Interviewer: The target is an RNA 2',3'-cyclic phosphodiesterase from Planococcaceae, and the site poses a mixed problem. Greasy and aromatic side chains sit beside a cluster of positive charges, with stretches of backbone that can still take hydrogen bonds. A binder has to cover the first, balance the second and reach the third.
Target sequence: MKRHYFIGIPIPAQVEEIADKFKKEYSLRRYYKVLTYRDDLHVTLLYLGAVEAQQLPFVKNQLAEIAKKTTSFSLSINGLSYFGSKSDPRVIYLAIDENLSLTHLQQKINASIPSLLGIPKTDRFVPHITIAKKRKTQENLDIEKQTITPIEVSVPSFSLFTIYPEKLPKYEAIATFSCLTL
Starting binder, a 74-residue miniprotein: MKKLEELTKYNLIQLLANELAKPEFQGIEYSEEFKKLIDIVKERSSENDPDPDELPDETKEKMIDFYKELIKRQ

Modelled complex:
Amino acid sequence: MKRHYFIGIPIPAQVEEIADKFKKEYSLRRYYKVLTYRDDLHVTLLYLGAVEAQQLPFVKNQLAEIAKKTTSFSLSINGLSYFGSKSDPRVIYLAIDENLSLTHLQQKINASIPSLLGIPKTDRFVPHITIAKKRKTQENLDIEKQTITPIEVSVPSFSLFTIYPEKLPKYEAIATFSCLTL
Amino acid sequence: MKKLEELTKYNLIQLLANELAKPEFQGIEYSEEFKKLIDIVKERSSENDPDPDELPDETKEKMIDFYKELIKRQ
């Protein structure tokens, strides 16, 4: 009955080309239940979980205020990496180069939104774009962390997403917050 | 804060990660059950997974119990 939400940055579908290359190179469909759909590529800034409908206006107002204080920036996708062990990676992701603008945006969101909702703050922020998750086999996958030719992605906005677990695309932006352009 | 039972599994992972980072919880020997939960927390706290349902509901109850134990020690 209650919908789940997260705050994130949508990643343009042209990034799917490199994501698809790695999905094929490592045969990720064999190892993972979930390969991220091209229109669902994103960077999560804060996972919210369930949010009551009467709380959403307060969350949206706070995010709008944060956006007014955030200048548009770019991020650089520069590698392939994973969470988990080297011999049993759980989550395969595209790595994002260190970015102070992205970190500051996440810090502003993490400083205010969790207290509005009574949820814990994020302990540690490791920005990433998940391309595969939810292992479906115990067969060894020996995947190499690696750099790629950087792909620059413009971030003019961030969004509040709701989650439809049974749909493709799974994530729907219900509000989008434009950053300052300069 | 929401009641513990109202938090998602990922919210509980973040809650435990925040507590376990505190100085008073460094160097403590935990039960094998709690050590397994610590491993889950350390491994997953950075994932920010918007679809974290792969963990069993049983694990959620164990995380709640662990948090209550940590609070008792404060």

Designer: One caution applies throughout: the structures here are computer models, and every binding effect is a calculated forecast, not a laboratory measurement. Each design is compared with the parent, meaning the best design so far.

Interviewer: Start with the binder's first helix, where Asn11 rests against the target's Ile119 and Pro120. What does N11V do?

Designer: The predicted effect is strongly negative, so Asn11 stays. The model can't settle on a reliable placement for the variant, so there are no new contacts to read. One inference is that valine, which has no polar group, suits this partly polar spot poorly.

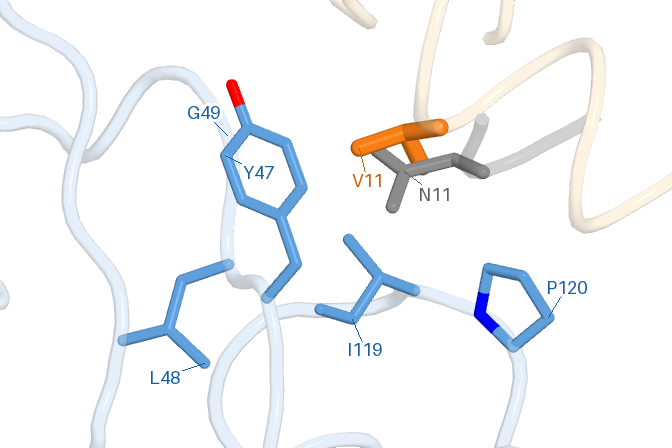
Close-up of N11V near the target's Tyr47, Leu48, Gly49, Ile119 and Pro120, with the old side chain in gray, the new one in orange and the target in blue. Only one of the repeated predictions is pictured each time, with dashes for its possible hydrogen bonds; the description keeps to bonds found in a majority of the models.

Interviewer: At the same position, what about N11Q?

Designer: This one brings a predicted gain, and Gln11 enters the parent. Its side chain still covers Ile119 and Pro120, and now also hydrogen-bonds to the backbone of the target's Leu48. Glutamine has the same amide group as asparagine on a longer chain, which probably explains the extra reach. Nearby, the binder's Leu7 adds contact with Pro120, and its Pro50 meets Tyr47.

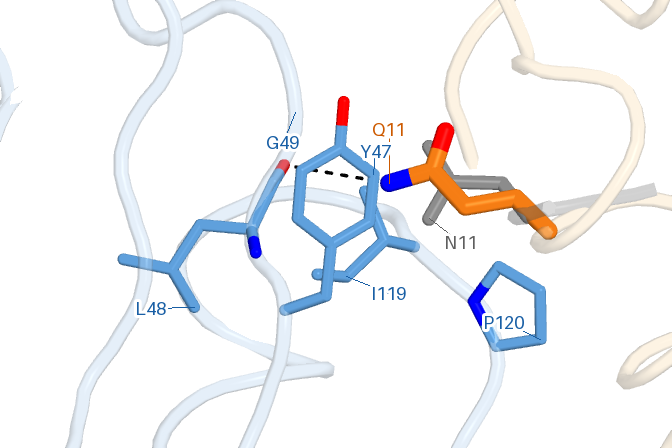
Close-up of N11Q with the target's Tyr47, Leu48, Gly49, Ile119 and Pro120.

Interviewer: Lys9 is on the same helix but has no steady contact with the target. What happens with K9F?

Designer: A large predicted loss; the parent keeps Lys9. Phe9 finds no steady target contact either, yet the whole binder shifts. Met1 gains Ile119 and Pro120, and Lys2 gains Gly118. In exchange, Gln14 loses its hydrogen bond to the backbone of Asp123, Ala17 loses its contact with that same residue, and Glu43 loses its salt bridge with Arg90. The likely cost is in those polar links, though the contacts don't show why the binder moves.

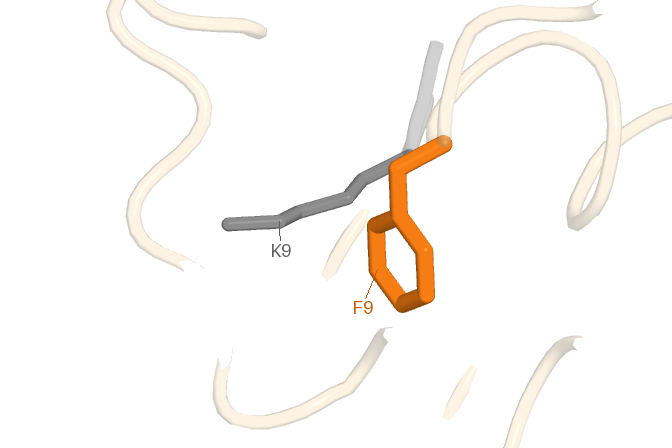
Close-up of K9F, where no target residue is close enough to be drawn.

Interviewer: Now a loop after the second helix. Ser45 only grazes the target's Asp123 and Arg124, while Ser46 touches Phe83 and Val126 and hydrogen-bonds to Arg124. The design is S45R+S46D.

Designer: The predicted effect is positive, and both mutations join the parent. Arg45 forms a salt bridge with Asp123, although it also sits near the like charge of Arg124. Asp46 keeps Phe83 and Val126 and turns the hydrogen bond to Arg124 into a salt bridge. Opposite charges now face each other at both positions, a plausible reason for the gain, but the pair can't be separated.

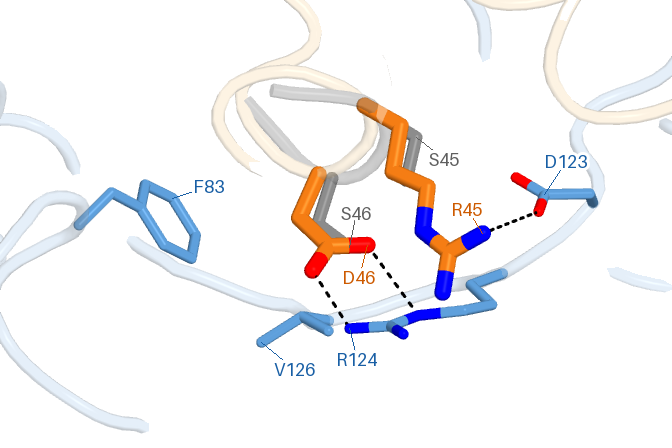
Close-up of S45R+S46D with the target's Phe83, Asp123, Arg124 and Val126.

Interviewer: Next is Q11G+E47L. Glu47, in the same loop, lies on Phe83 and Val91, pairs with Arg90 and hydrogen-bonds to His128 through its own backbone.

Designer: Here the prediction is a large loss, and neither mutation is kept. Gly11 has no side chain to reach the Leu48 backbone and only brushes Pro120. Leu47 retains Phe83, Val91 and the backbone bond to His128, but as an uncharged residue it can't pair with Arg90. Either change could be responsible.

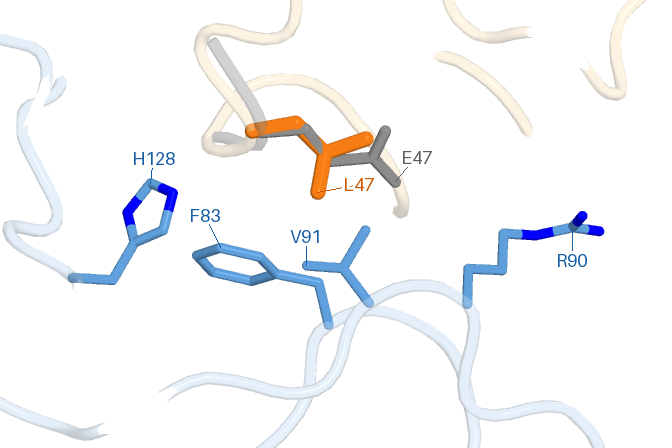
Close-up of E47L with the target's Phe83, Arg90, Val91 and His128.

Interviewer: And K2E+E47G? Lys2, near the binder's start, hydrogen-bonds through its side chain to the backbone of Ala50, shares a backbone-to-backbone bond with Gly118 and covers Ile119.

Designer: A predicted loss, though not among the largest, so the parent is unchanged. Glu2 has no steady contact with the target, and Gly47 does little more than graze Phe83 and His128. The salt bridge to Arg90 is gone as well. Losing contacts at two places fits the result, without showing which matters more.

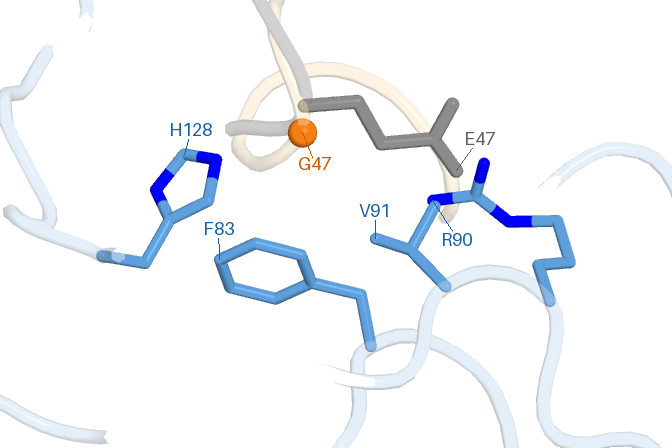
Close-up of E47G with the target's Phe83, Arg90, Val91 and His128.

Interviewer: Consider two large aromatics on the first helix, Q11W+N18W. Asn18 starts with a side-chain hydrogen bond to the backbone of Lys121.

Designer: The predicted effect is strongly negative, and the parent keeps Gln11 and Asn18. No trustworthy placement emerges, so the new contacts are unknown. Tryptophan is much bulkier than either residue it replaces, and crowding is a reasonable guess, but only a guess.

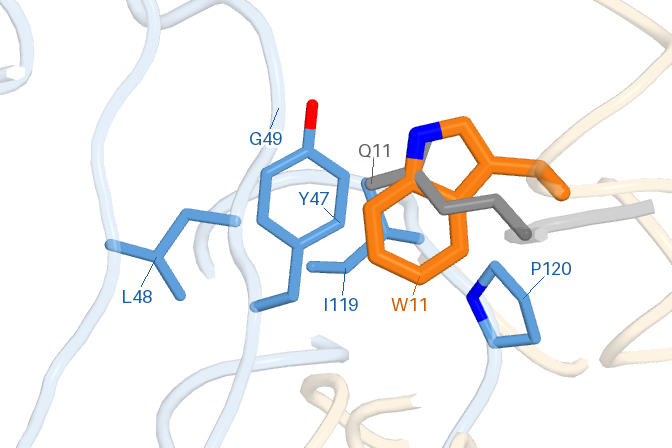
Close-up of Q11W, with the variant laid onto the parent's pose, beside the target's Tyr47, Leu48, Gly49, Ile119 and Pro120.

Interviewer: The next design is Q14M+D46N+P50F. Gln14 touches Pro120, Lys121, Thr122 and Asp123 and hydrogen-bonds to Asp123. Pro50 rests on Phe6, Tyr47 and Tyr171.

Designer: It comes out with a large predicted loss, and nothing carries forward. Met14 covers Ile119 and Pro120 but drops the bond to Asp123. Asn46 gives up Phe83, Val126 and the salt bridge to Arg124, taking Thr44 and the backbone of Tyr47 instead. Phe50 ends with no steady contact. The binder also shifts: Lys42 gains a salt bridge with Asp123 and Asn48 gains Tyr47, while Leu7, Thr8 and Glu47 each lose a contact. Loss of polar and charged partners may contribute, but three mutations and a moved binder prevent a finer verdict.

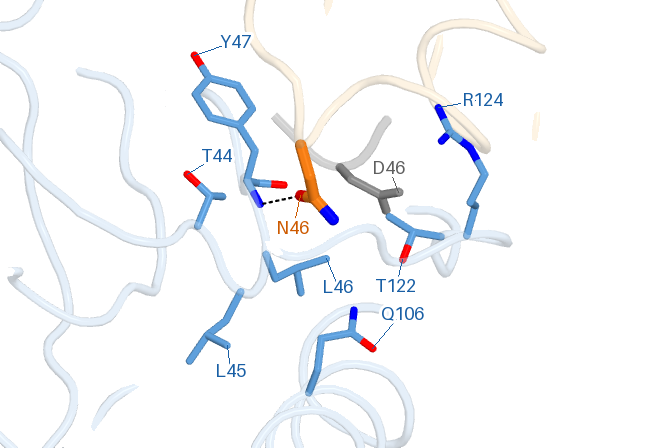
Close-up of D46N, with the old binder laid onto the new pose, near the target's Thr44, Leu45, Leu46, Tyr47, Gln106, Thr122 and Arg124.

Interviewer: What about R44Q+E47D? Arg44, on the second helix, lies against the target's Arg90 despite their like charges.

Designer: The predicted effect is essentially neutral, so the parent stands. Gln44 still rests on Arg90 without the like charge. Asp47 keeps Phe83 and the salt bridge with Arg90, but loses Val91 and the backbone bond to His128. Tyr10 gains Tyr47. Perhaps keeping an acid opposite Arg90 limits the damage; gains and losses could also be cancelling out.

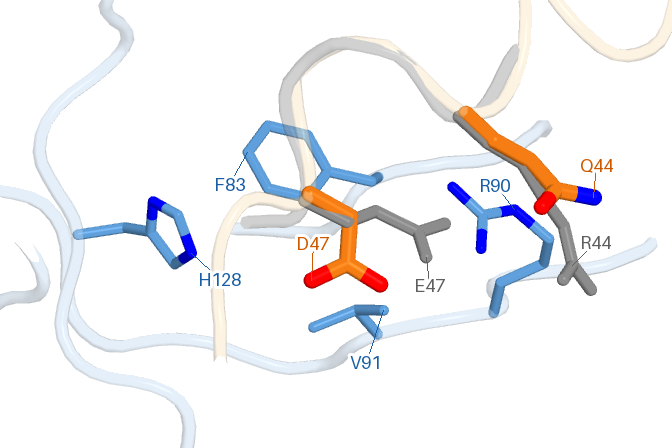
Close-up of R44Q+E47D with the target's Phe83, Arg90, Val91 and His128.

Interviewer: Back on the first helix and the loop before it: L7V+Q11Y+L15I. Leu7 covers Ile119 and Pro120, and Leu15 covers Pro120.

Designer: That is a large predicted loss, and all three original residues remain. Val7 has no steady contact, which fits its shorter side chain. Tyr11 hydrogen-bonds to the backbones of Leu48 and Gly49 and keeps Ile119, but loses Pro120. Ile15 still covers Pro120. Elsewhere, Tyr10 gains Tyr47, while Lys2 loses its backbone bond to Gly118, Thr8 loses Tyr47 and Asp51 loses a salt bridge with Lys133. The blame can't be assigned to one mutation.

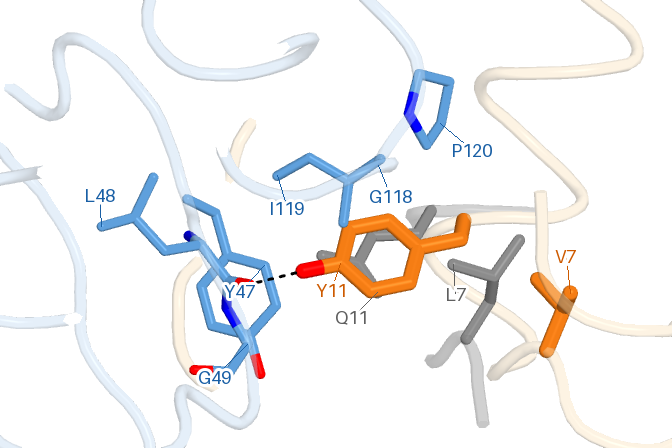
Close-up of L7V+Q11Y with the target's Tyr47, Leu48, Gly49, Gly118, Ile119 and Pro120.

Interviewer: Now N48G+P50I+I71K. Asn48 touches Thr44, Pro50 still rests on Phe6, Tyr47 and Tyr171, and Ile71, on the third helix, has no steady contact.

Designer: The model predicts a gain, and all three mutations enter the parent. That is surprising from the contacts alone: Gly48 only skims Thr44 and Tyr47, Ile50 loses its partners, and Lys71 touches nothing steadily. Asp49 also gives up Lys133. The one visible addition is a salt bridge between the binder's Asp53 and the target's Lys134. Those opposite charges may help, but the contacts don't fully explain the result.

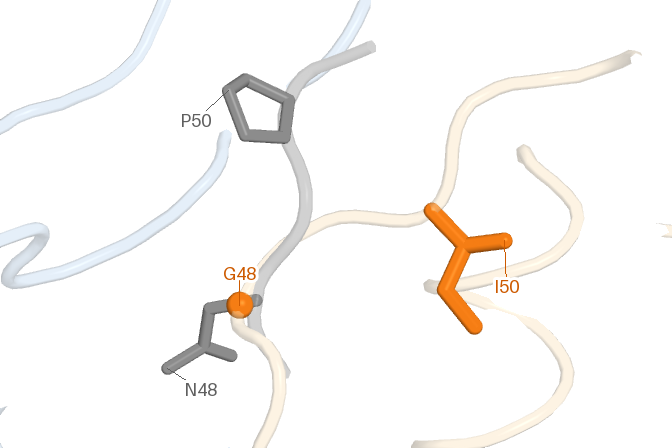
Close-up of N48G+P50I, with the old binder laid onto the new pose and no target residue close enough to be drawn.

Interviewer: Next, three charged loop residues become aromatic: R45Y+D49F+D53Y. Asp49 now lies on Tyr47.

Designer: A large predicted loss follows, and the parent keeps its charges. Tyr45 still hydrogen-bonds to Asp123 and touches Arg124, but the salt bridge is gone. Phe49 moves from Tyr47 to Phe83 and Val91, and Tyr53 loses Lys134 altogether. Gln14 gains Lys121 and Thr122 and Pro52 gains Tyr47, while Ala17 loses Asp123 and Glu47 loses Val91. Two lost salt bridges are a likely part of the cost, with no single mutation isolated.

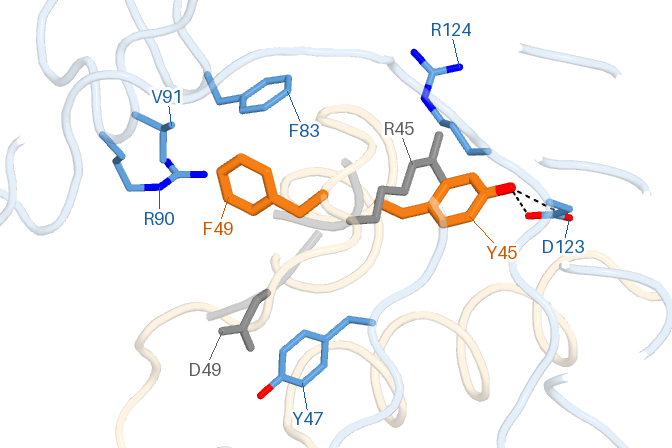
Close-up of R45Y+D49F with the target's Tyr47, Phe83, Arg90, Val91, Asp123 and Arg124.

Interviewer: R45Y also appears in L15M+E43Q+R45Y. Here Glu43 hydrogen-bonds to Arg90 through its own backbone.

Designer: Again the predicted effect is strongly negative, and the parent is retained. The variant has no dependable pose, so what Met15, Gln43 and Tyr45 touch can't be said. Tyrosine can't supply the positive charge that pairs with Asp123, which may matter, but the other two changes are equally open to suspicion.

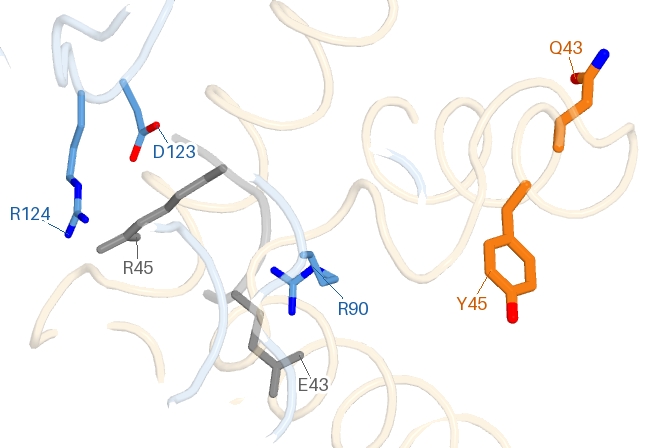
Close-up of E43Q+R45Y, with the variant laid onto the parent's pose, beside the target's Arg90, Asp123 and Arg124.

Interviewer: Take a single change, Q14G. In the current parent, Gln14 touches Pro120 and hydrogen-bonds to Asp123.

Designer: On its own, it produces a large predicted loss, so Gln14 stays. Gly14 makes no steady contact with the target. With only one mutation, the result points directly at this position, and the missing side chain is the simplest explanation.

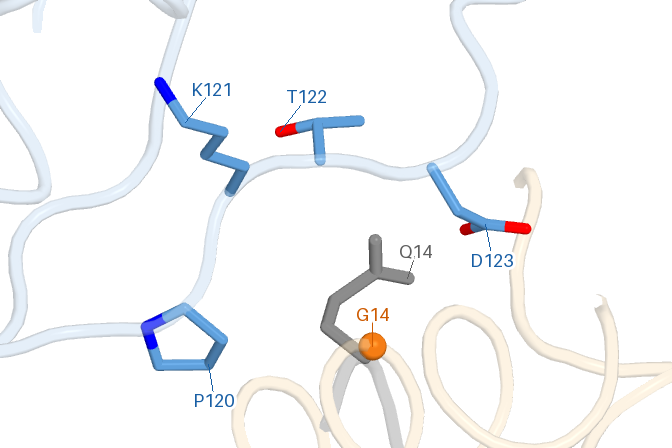
Close-up of Q14G with the target's Pro120, Lys121, Thr122 and Asp123.

Interviewer: L7I+D46E makes two conservative swaps. What is their effect?

Designer: Strongly negative, by prediction, and neither is adopted. Ile7 loses both Ile119 and Pro120, even though it is as greasy as leucine. Glu46 keeps Phe83, Val126 and the salt bridge with Arg124. Ala17 loses Asp123. The contacts cast more suspicion on position 7, perhaps because isoleucine branches differently, but they don't prove it.

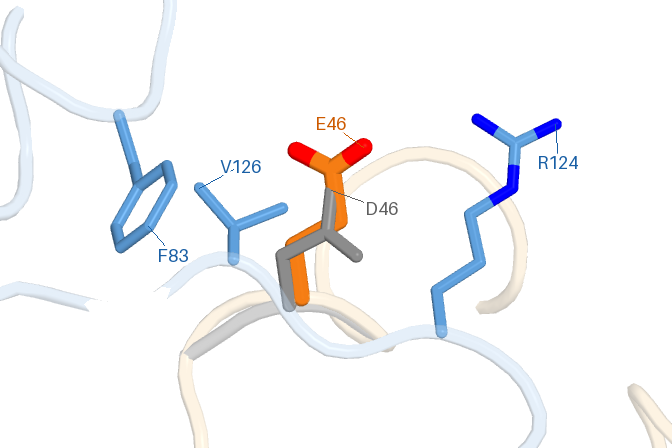
Close-up of D46E with the target's Phe83, Arg124 and Val126.

Interviewer: And E43M+R44W+E54Q, where Glu54 lies against the target's Lys134?

Designer: The prediction is another large loss, leaving the parent intact. There is no reliable pose, so the new contacts remain unknown. The design removes two negative charges from a binder facing a positive surface, a possible factor, but the cause can't be pinned to one position.

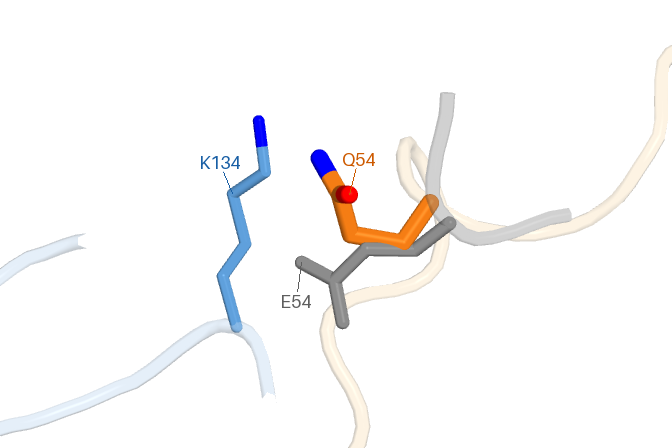
Close-up of E54Q, with the variant laid onto the parent's pose, beside the target's Lys134.

Interviewer: Which design ends up on top?

Designer: The one carrying N11Q, S45R+S46D and N48G+P50I+I71K, with a large predicted gain over the starting binder.
Final binder: MKKLEELTKYQLIQLLANELAKPEFQGIEYSEEFKKLIDIVKERRDEGDIDPDELPDETKEKMIDFYKELKKRQ

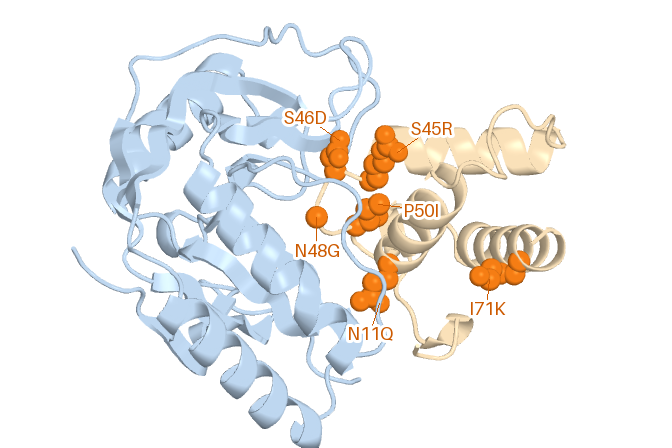
The whole final complex, with the target in pale blue, the binder in pale orange and the side chains that differ from the start as orange spheres.

Interviewer: So what does this target want from a binder?

Designer: Around Ile119 and Pro120, the predictions favor a close-fitting greasy patch from Leu7 and Leu15, though their substitutes were only tried in combinations. Position 11 wants a side chain that is polar and long enough: glutamine beats asparagine, and valine alone does badly. Glycine, tryptophan and tyrosine there appear only in losing combinations. Gln14 is the clearest requirement, since glycine alone brings a large predicted loss. Lys2 and Asn18 offer useful hydrogen bonds to the target's backbone, but their roles are less certain.

Charge should be matched locally. An arginine at 45 faces Asp123, and an acid at 46 faces Arg124. An acid at 47 suits Arg90, where aspartate appears tolerable, while Asp51 and Asp53 answer Lys133 and Lys134. The predictions advise against trading these charges for aromatic or neutral side chains, although most such swaps were tested in company.

Positions without contacts still deserve care: K9F is predicted to be costly, while the gain that includes I71K remains partly unexplained.